# Substitutions in a nanobody against a YgjP-like metallopeptidase domain

The target was a YgjP-like metallopeptidase domain-containing protein from Ferrovum sp., possibly a single domain of it: MRLSLDSGPTRLEGEVLYLNPGRGDITVALQRWYQAQALPFFLPRVAHYAGQLGVPLPAVALSNARRRWGSCHARGMIRLNWRLLKASLAEMDYVIAHEVAHLRHMNHGPTFRETLQCLYPNHAEAHRTLRERGFLYHAF

The starting binder was a nanobody (VHH) of 115 residues: QVQLQESGGGLVQAGGSLRLSCAASGSISSNNSMTWYRQAPGKQREWVATMHVKDRTIYASSVEGRFTLSRDNAKNTVYLQMNSLKPEDTAVYYCNLLLNGKDYWGQGTQVTVSS

Predicted complex (target, then binder):
Amino acid sequence: MRLSLDSGPTRLEGEVLYLNPGRGDITVALQRWYQAQALPFFLPRVAHYAGQLGVPLPAVALSNARRRWGSCHARGMIRLNWRLLKASLAEMDYVIAHEVAHLRHMNHGPTFRETLQCLYPNHAEAHRTLRERGFLYHAF
Amino acid sequence: QVQLQESGGGLVQAGGSLRLSCAASGSISSNNSMTWYRQAPGKQREWVATMHVKDRTIYASSVEGRFTLSRDNAKNTVYLQMNSLKPEDTAVYYCNLLLNGKDYWGQGTQVTVSS
């Protein structure tokens, strides 16, 4: 994705983000845009994996955590790092499927791994690439 | 392979109603999600509403209370009932099926709301 400064509405057209920071910091404006896109983009994918698992649709919130991509609270709330929008779709789906699997299994035992395998068969490859590239996505 | 066909678009006056359909053909597992997106000229595609197979629904805030999803499982069809339409609802509406980690897209149906 290429960044272009613009005076019109902030929009993504093809691979170019036309960002209107107004009089503000470009980095802050870019972060606000990512955060505004994140939840609407994540929700349909959470709904998909929750439906595949046969569980109720969980509450979903964004996270700004520096040390994790997602979490699942024991009461069933899922938090997803807004920086996942910078990751590949495969990496994003891995994190979402991983947190959805926690709605049934809070630990990473055999039943969790079986569930994750069913939800997202390519989870091992996506996990590996996310570990290798994650520092790039945290650059801001 | 799964194919999606949207229908029910058209021209309508502000305050009016339309009902969109998204029909899926081919073999579909019972565990799927169908999502409506829309794209107005010069704007990025935006999420409208999602339904998963258990009839759980989520709506974008801009349409909540005005749009309603429903489904006919026998026909593999999801409906979007659009009421109290506004000129800003004018867009091409796309159906998406997320199935086994893959996205399937329809060709879109035009909705035009005149003032």

The site was mostly helical. It included target residues W33, Q37, P40, L43, P44, R45, A47, H48, Y49, G51 and Q52, continued into the loop from G54 to L57, and also took in L12, L89, D93 and Y120. Residues are numbered sequentially along each chain, with no antibody numbering scheme.

All structures and effects on binding described here came from structure prediction, and none was measured in the laboratory.

## L99F

In CDR3, the binder's third complementarity-determining loop, L99 was replaced by the larger, aromatic phenylalanine. The starting design could not be placed reliably on the target, so none of its residues had assignable contacts. The mutant ranked worse and was dropped. Its placement was also uncertain, leaving the result unexplained.

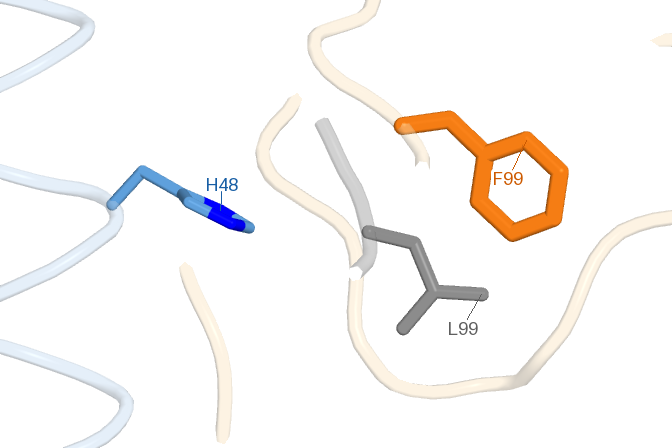
Binder substitution L99F, with the old side chain in gray, the new one in orange and target residue H48 in blue. In every panel, a dashed line is a polar contact in that particular model; the text counts only contacts that most of the models share.

## L98S

The binder's neighboring L98, with no known partner, became a small, polar serine. Predicted binding was weaker, and leucine stayed. The loss of nonpolar surface may have mattered, but there was no dependable pose against which to check this.

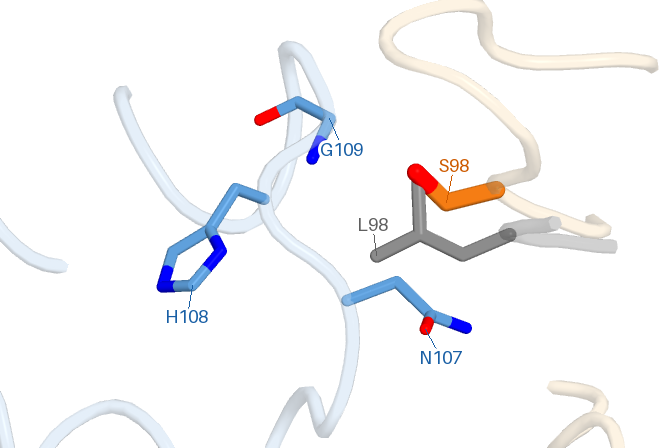
L98S with target N107, H108 and G109, the old binder laid onto the new pose.

## I58R

Arginine introduced a long, positively charged side chain in place of binder I58, a CDR2 residue whose contacts were undefined. This mutant came out behind in the prediction and was set aside. It found no reliable position on the target, so no particular interaction could be blamed.

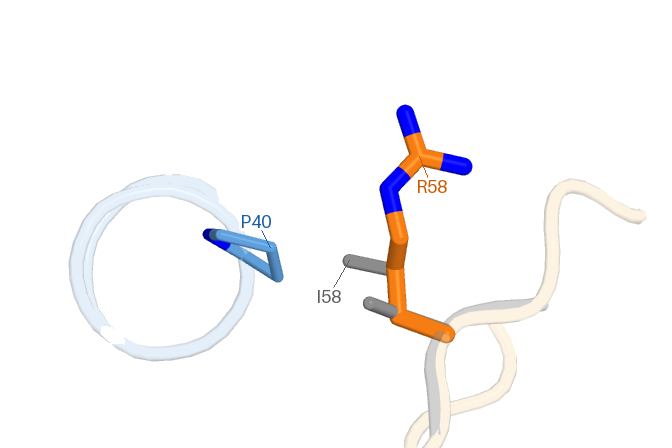
I58R beside target P40, with the old binder superimposed on the new pose.

## L98H

Binder L98, still without an assigned contact, was exchanged for the polar ring of histidine. The substitution was computed to be unfavorable and was not kept. Like serine, histidine made the position less hydrophobic, although the unresolved binding mode left that explanation tentative.

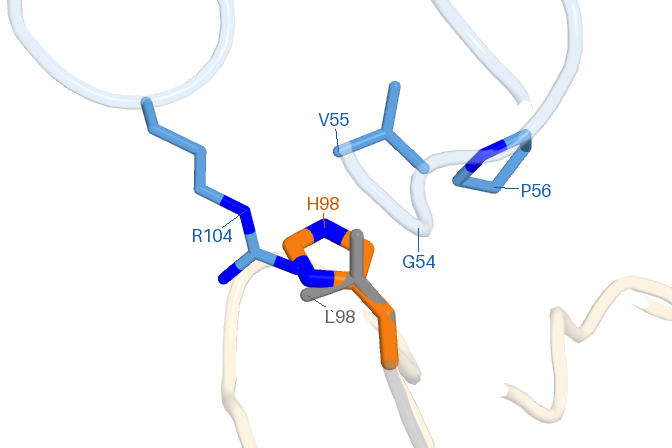
L98H with target G54, V55, P56 and R104, the old binder overlaid on the new pose.

## N31M

In CDR1, a flexible, nonpolar methionine replaced binder N31, which had no established partner. The mutant ranked worse than the starting design and was discarded. The modelled complex was too uncertain to suggest why.

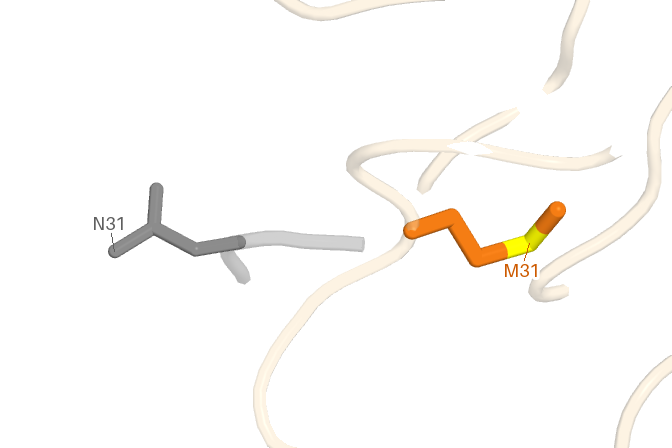
N31M with the old binder laid onto the new pose and no target residue near enough to draw.

## I58V

Valine shortened binder I58 by one carbon while preserving its branching; what the isoleucine touched remained unknown. The mutant was predicted to bind more weakly, so isoleucine was retained. No trustworthy contacts emerged to account for the difference.

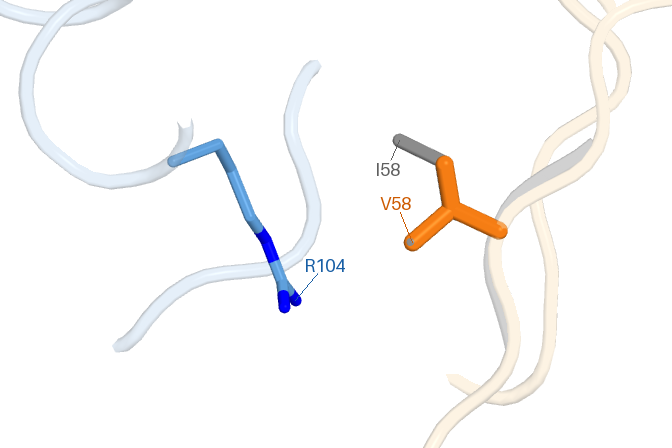
I58V beside target R104, with the old binder superimposed on the new pose.

## S33N

Binder S33 in CDR1, likewise without defined contacts, traded its small hydroxyl for the larger amide of asparagine. The prediction put this mutant behind the starting design, which remained the best design so far. Its pose was again unsettled and offered no explanation.

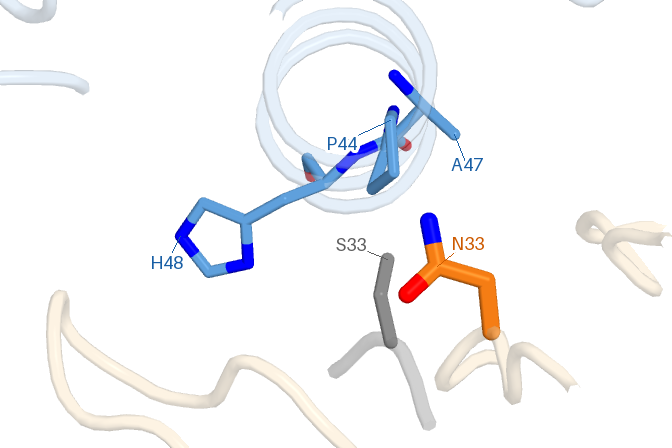
S33N with target P44, A47 and H48.

## H52T

In CDR2, binder H52 had no identifiable partner and was replaced by the smaller, branched threonine. The mutant ranked far better and became the best design so far.

The nanobody now adopted a credible pose, with its T52 resting against target A47. Alanine presents only a methyl group, allowing a partner to approach the helix closely. A compact threonine probably suited this shallow surface, whereas the histidine ring may have held the two proteins apart.

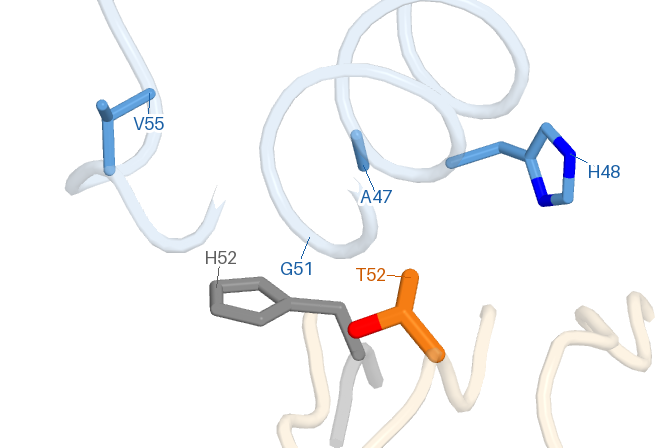
H52T with target A47, H48, G51 and V55.

## S33Y

With H52T in place, binder S33 lay against target H48 and formed a hydrogen bond to it. Tyrosine was substituted, retaining a hydroxyl but placing it at the end of a large ring. Predicted binding was far weaker, and serine was kept.

The mutant no longer had a well-defined pose. Since asparagine had also fared worse, albeit in the starting background, the likely requirement was a side chain small enough to hydrogen-bond to target H48 at close range.

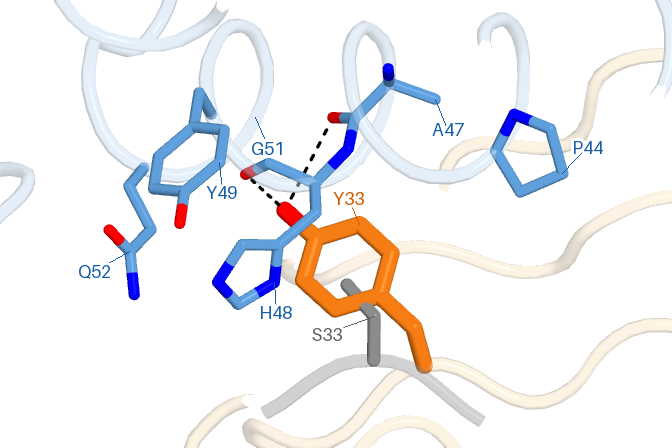
S33Y with target P44, A47, H48, Y49, G51 and Q52.

## L98M

In the H52T design, binder L98 packed against target R45 and H48. It was changed to methionine, which is also nonpolar but unbranched and longer. This mutant came out ahead in the prediction, and L98M was carried forward with H52T.

Binder M98 touched the same target residues, while the backbone of binder N31 gained a hydrogen bond to target Q52. The flexible methionine may have fitted more easily along the arginine's aliphatic stem and the histidine ring, letting CDR1 settle against the helix.

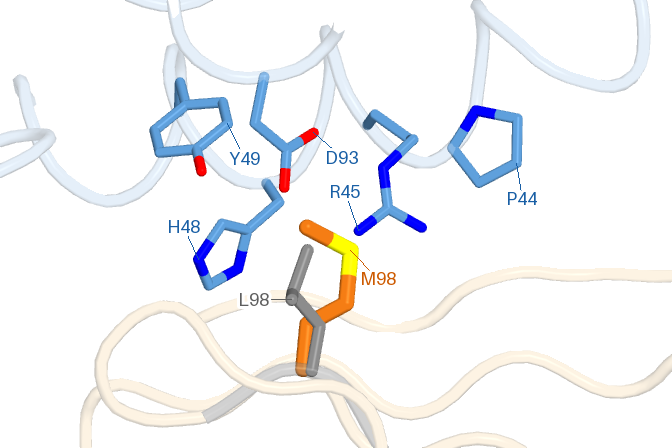
L98M with target P44, R45, H48, Y49 and D93.

## M98N

Binder M98, lying against target R45 and H48, was then replaced by the shorter, polar asparagine. The substitution was computed to be strongly unfavorable, and methionine remained.

The nanobody could no longer be positioned with confidence. Serine, histidine and asparagine had each lost to a nonpolar residue here, suggesting that the position needed hydrophobic packing even though its target partners were charged or polar.

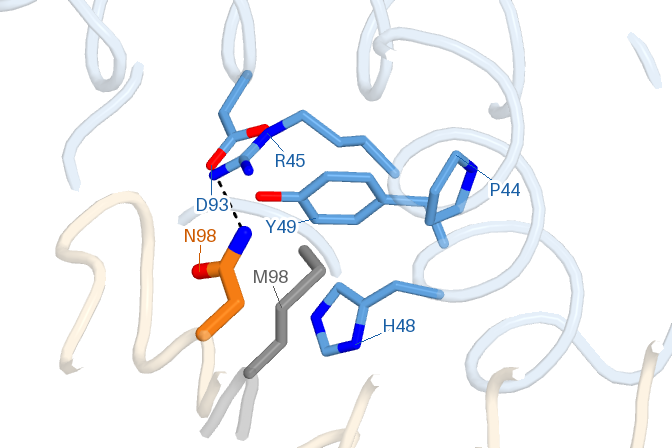
M98N with target P44, R45, H48, Y49 and D93.

## R56Q

Binder R56 in CDR2, which hydrogen-bonded to the backbone of target V55, was changed to the shorter, neutral glutamine. The mutant was predicted to bind more tightly, making H52T+L98M+R56Q the best design so far.

Binder Q56 preserved the hydrogen bond and also leaned on target L57, while binder T52 and K54 gained contact with target G51. Elsewhere, binder Q44 lost its contact with target W33, and binder D103 was no longer close to the like-charged target D93. A backbone hydrogen bond needs no charged partner, and the shorter amide plausibly supplied it while letting CDR2 draw nearer. Reduced repulsion between the aspartates may also have contributed.

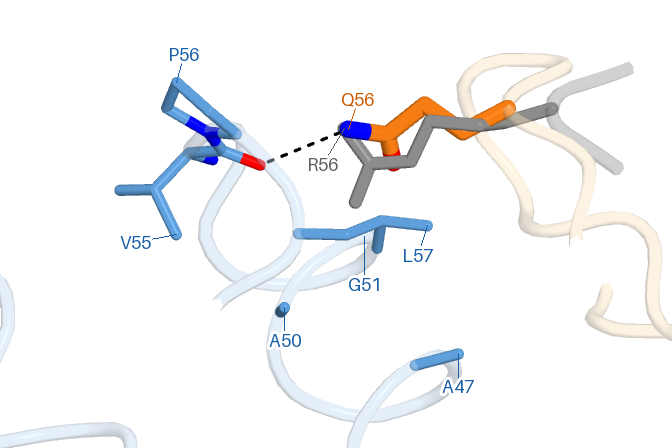
R56Q with target A47, A50, G51, V55, P56 and L57.

## T57V

Binder T57 in CDR2 only grazed target L57. Valine replaced its hydroxyl with a methyl group, leaving the shape similar. The mutant ranked about the same and was not adopted. The valine made no consistent contact with the target, which suggested that this side chain contributed little to the interface.

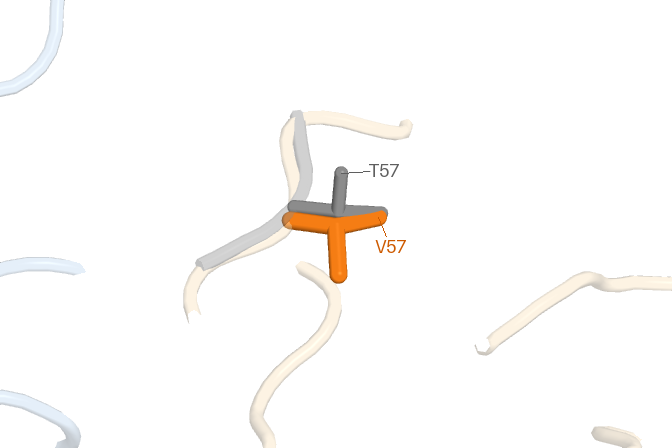
T57V, with no target residue near enough to draw.

## T52P

Binder T52, seated against target A47 and G51, was replaced by proline. The mutant came out far behind in the prediction, so threonine stayed.

Proline still touched target A47 but no longer G51, and binder Q56 lost its hydrogen bond to the backbone of target V55. A new contact between binder I58 and target L57 evidently did not compensate. Proline restricts the backbone and lacks both an amide hydrogen and a hydroxyl, so it probably altered the shape of CDR2. Being smaller than histidine was apparently not sufficient.

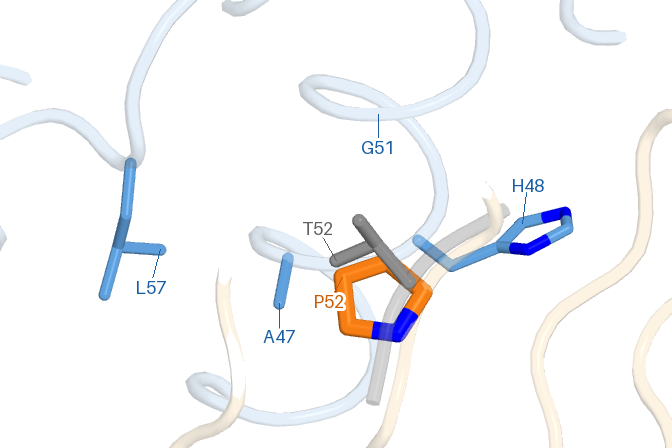
T52P with target A47, H48, G51 and L57.

## I58F

Binder I58, which now packed against target L43, was enlarged to phenylalanine. The mutant ranked far worse and was rejected.

The ring lay against target A47 and L57 instead of L43. Although binder Q44 gained contact with target Q37, binder W47, K54 and Q56 lost their packing against target P40, G51 and L57, respectively. The bulkier residue seemed to have shifted the wider interface. Arginine and valine had also ranked worse in the starting background, pointing to a preference for isoleucine's particular size and shape.

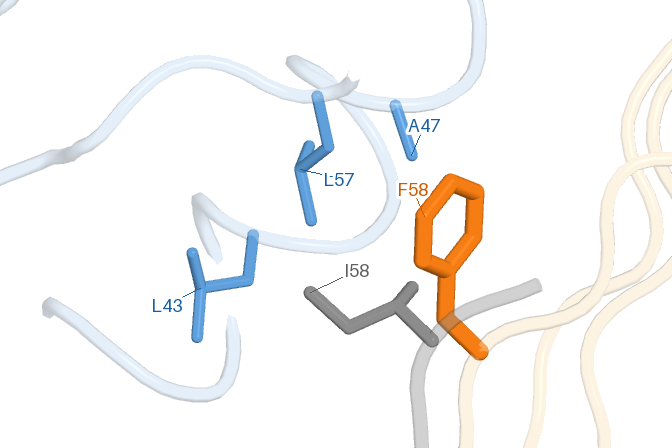
I58F with target L43, A47 and L57.

## The resulting design

The best design overall was H52T+R56Q+L98M, which ranked far better than the start and had a confidently predicted interface.

Its sequence was: QVQLQESGGGLVQAGGSLRLSCAASGSISSNNSMTWYRQAPGKQREWVATMTVKDQTIYASSVEGRFTLSRDNAKNTVYLQMNSLKPEDTAVYYCNLMLNGKDYWGQGTQVTVSS

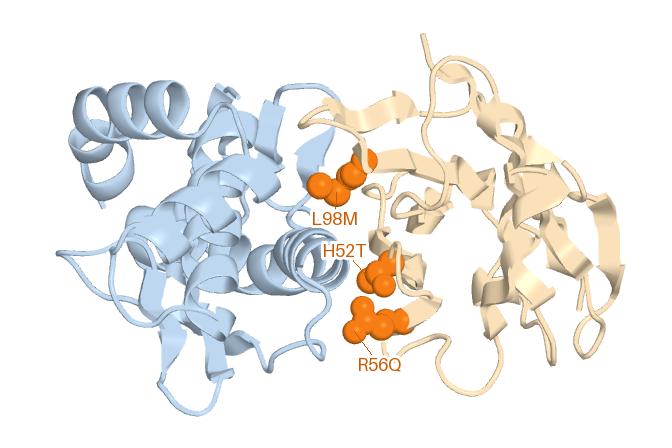
The whole final complex, with the target in pale blue, the binder in pale orange and the side chains changed by H52T+R56Q+L98M as orange spheres.

## What the target asked of a binder

The predictions favored a close fit along the target helix around P40 to G51 and the loop that follows. In binder CDR2, this meant a compact threonine at position 52 against target A47 and G51, a neutral glutamine at 56 reaching the backbone of target V55, and a medium-sized aliphatic isoleucine at 58 against target L43. Around target H48, they favored a small hydrogen-bonding serine at binder position 33 and a flexible, nonpolar methionine at 98, which also covered target R45.

Other contacts completed the modelled interface but were not tested by substitution. In the binder framework, W47 lay across target P40, L43 and P44, T50 met target P44, and Q44 met target L12. Binder V53 and K54 rested on target G51, the lysine also reaching target G54, and binder D103 formed a salt bridge with target R45.

The predictions disfavored larger side chains at binder position 33, histidine or proline at 52, polar residues at 98, and each replacement tried at 58. Binder L99F and N31M also ranked worse, though only in designs without a reliable pose. Overall, the computed preference was for side chains that let the nanobody lie close to the helix while preserving its hydrogen bonds.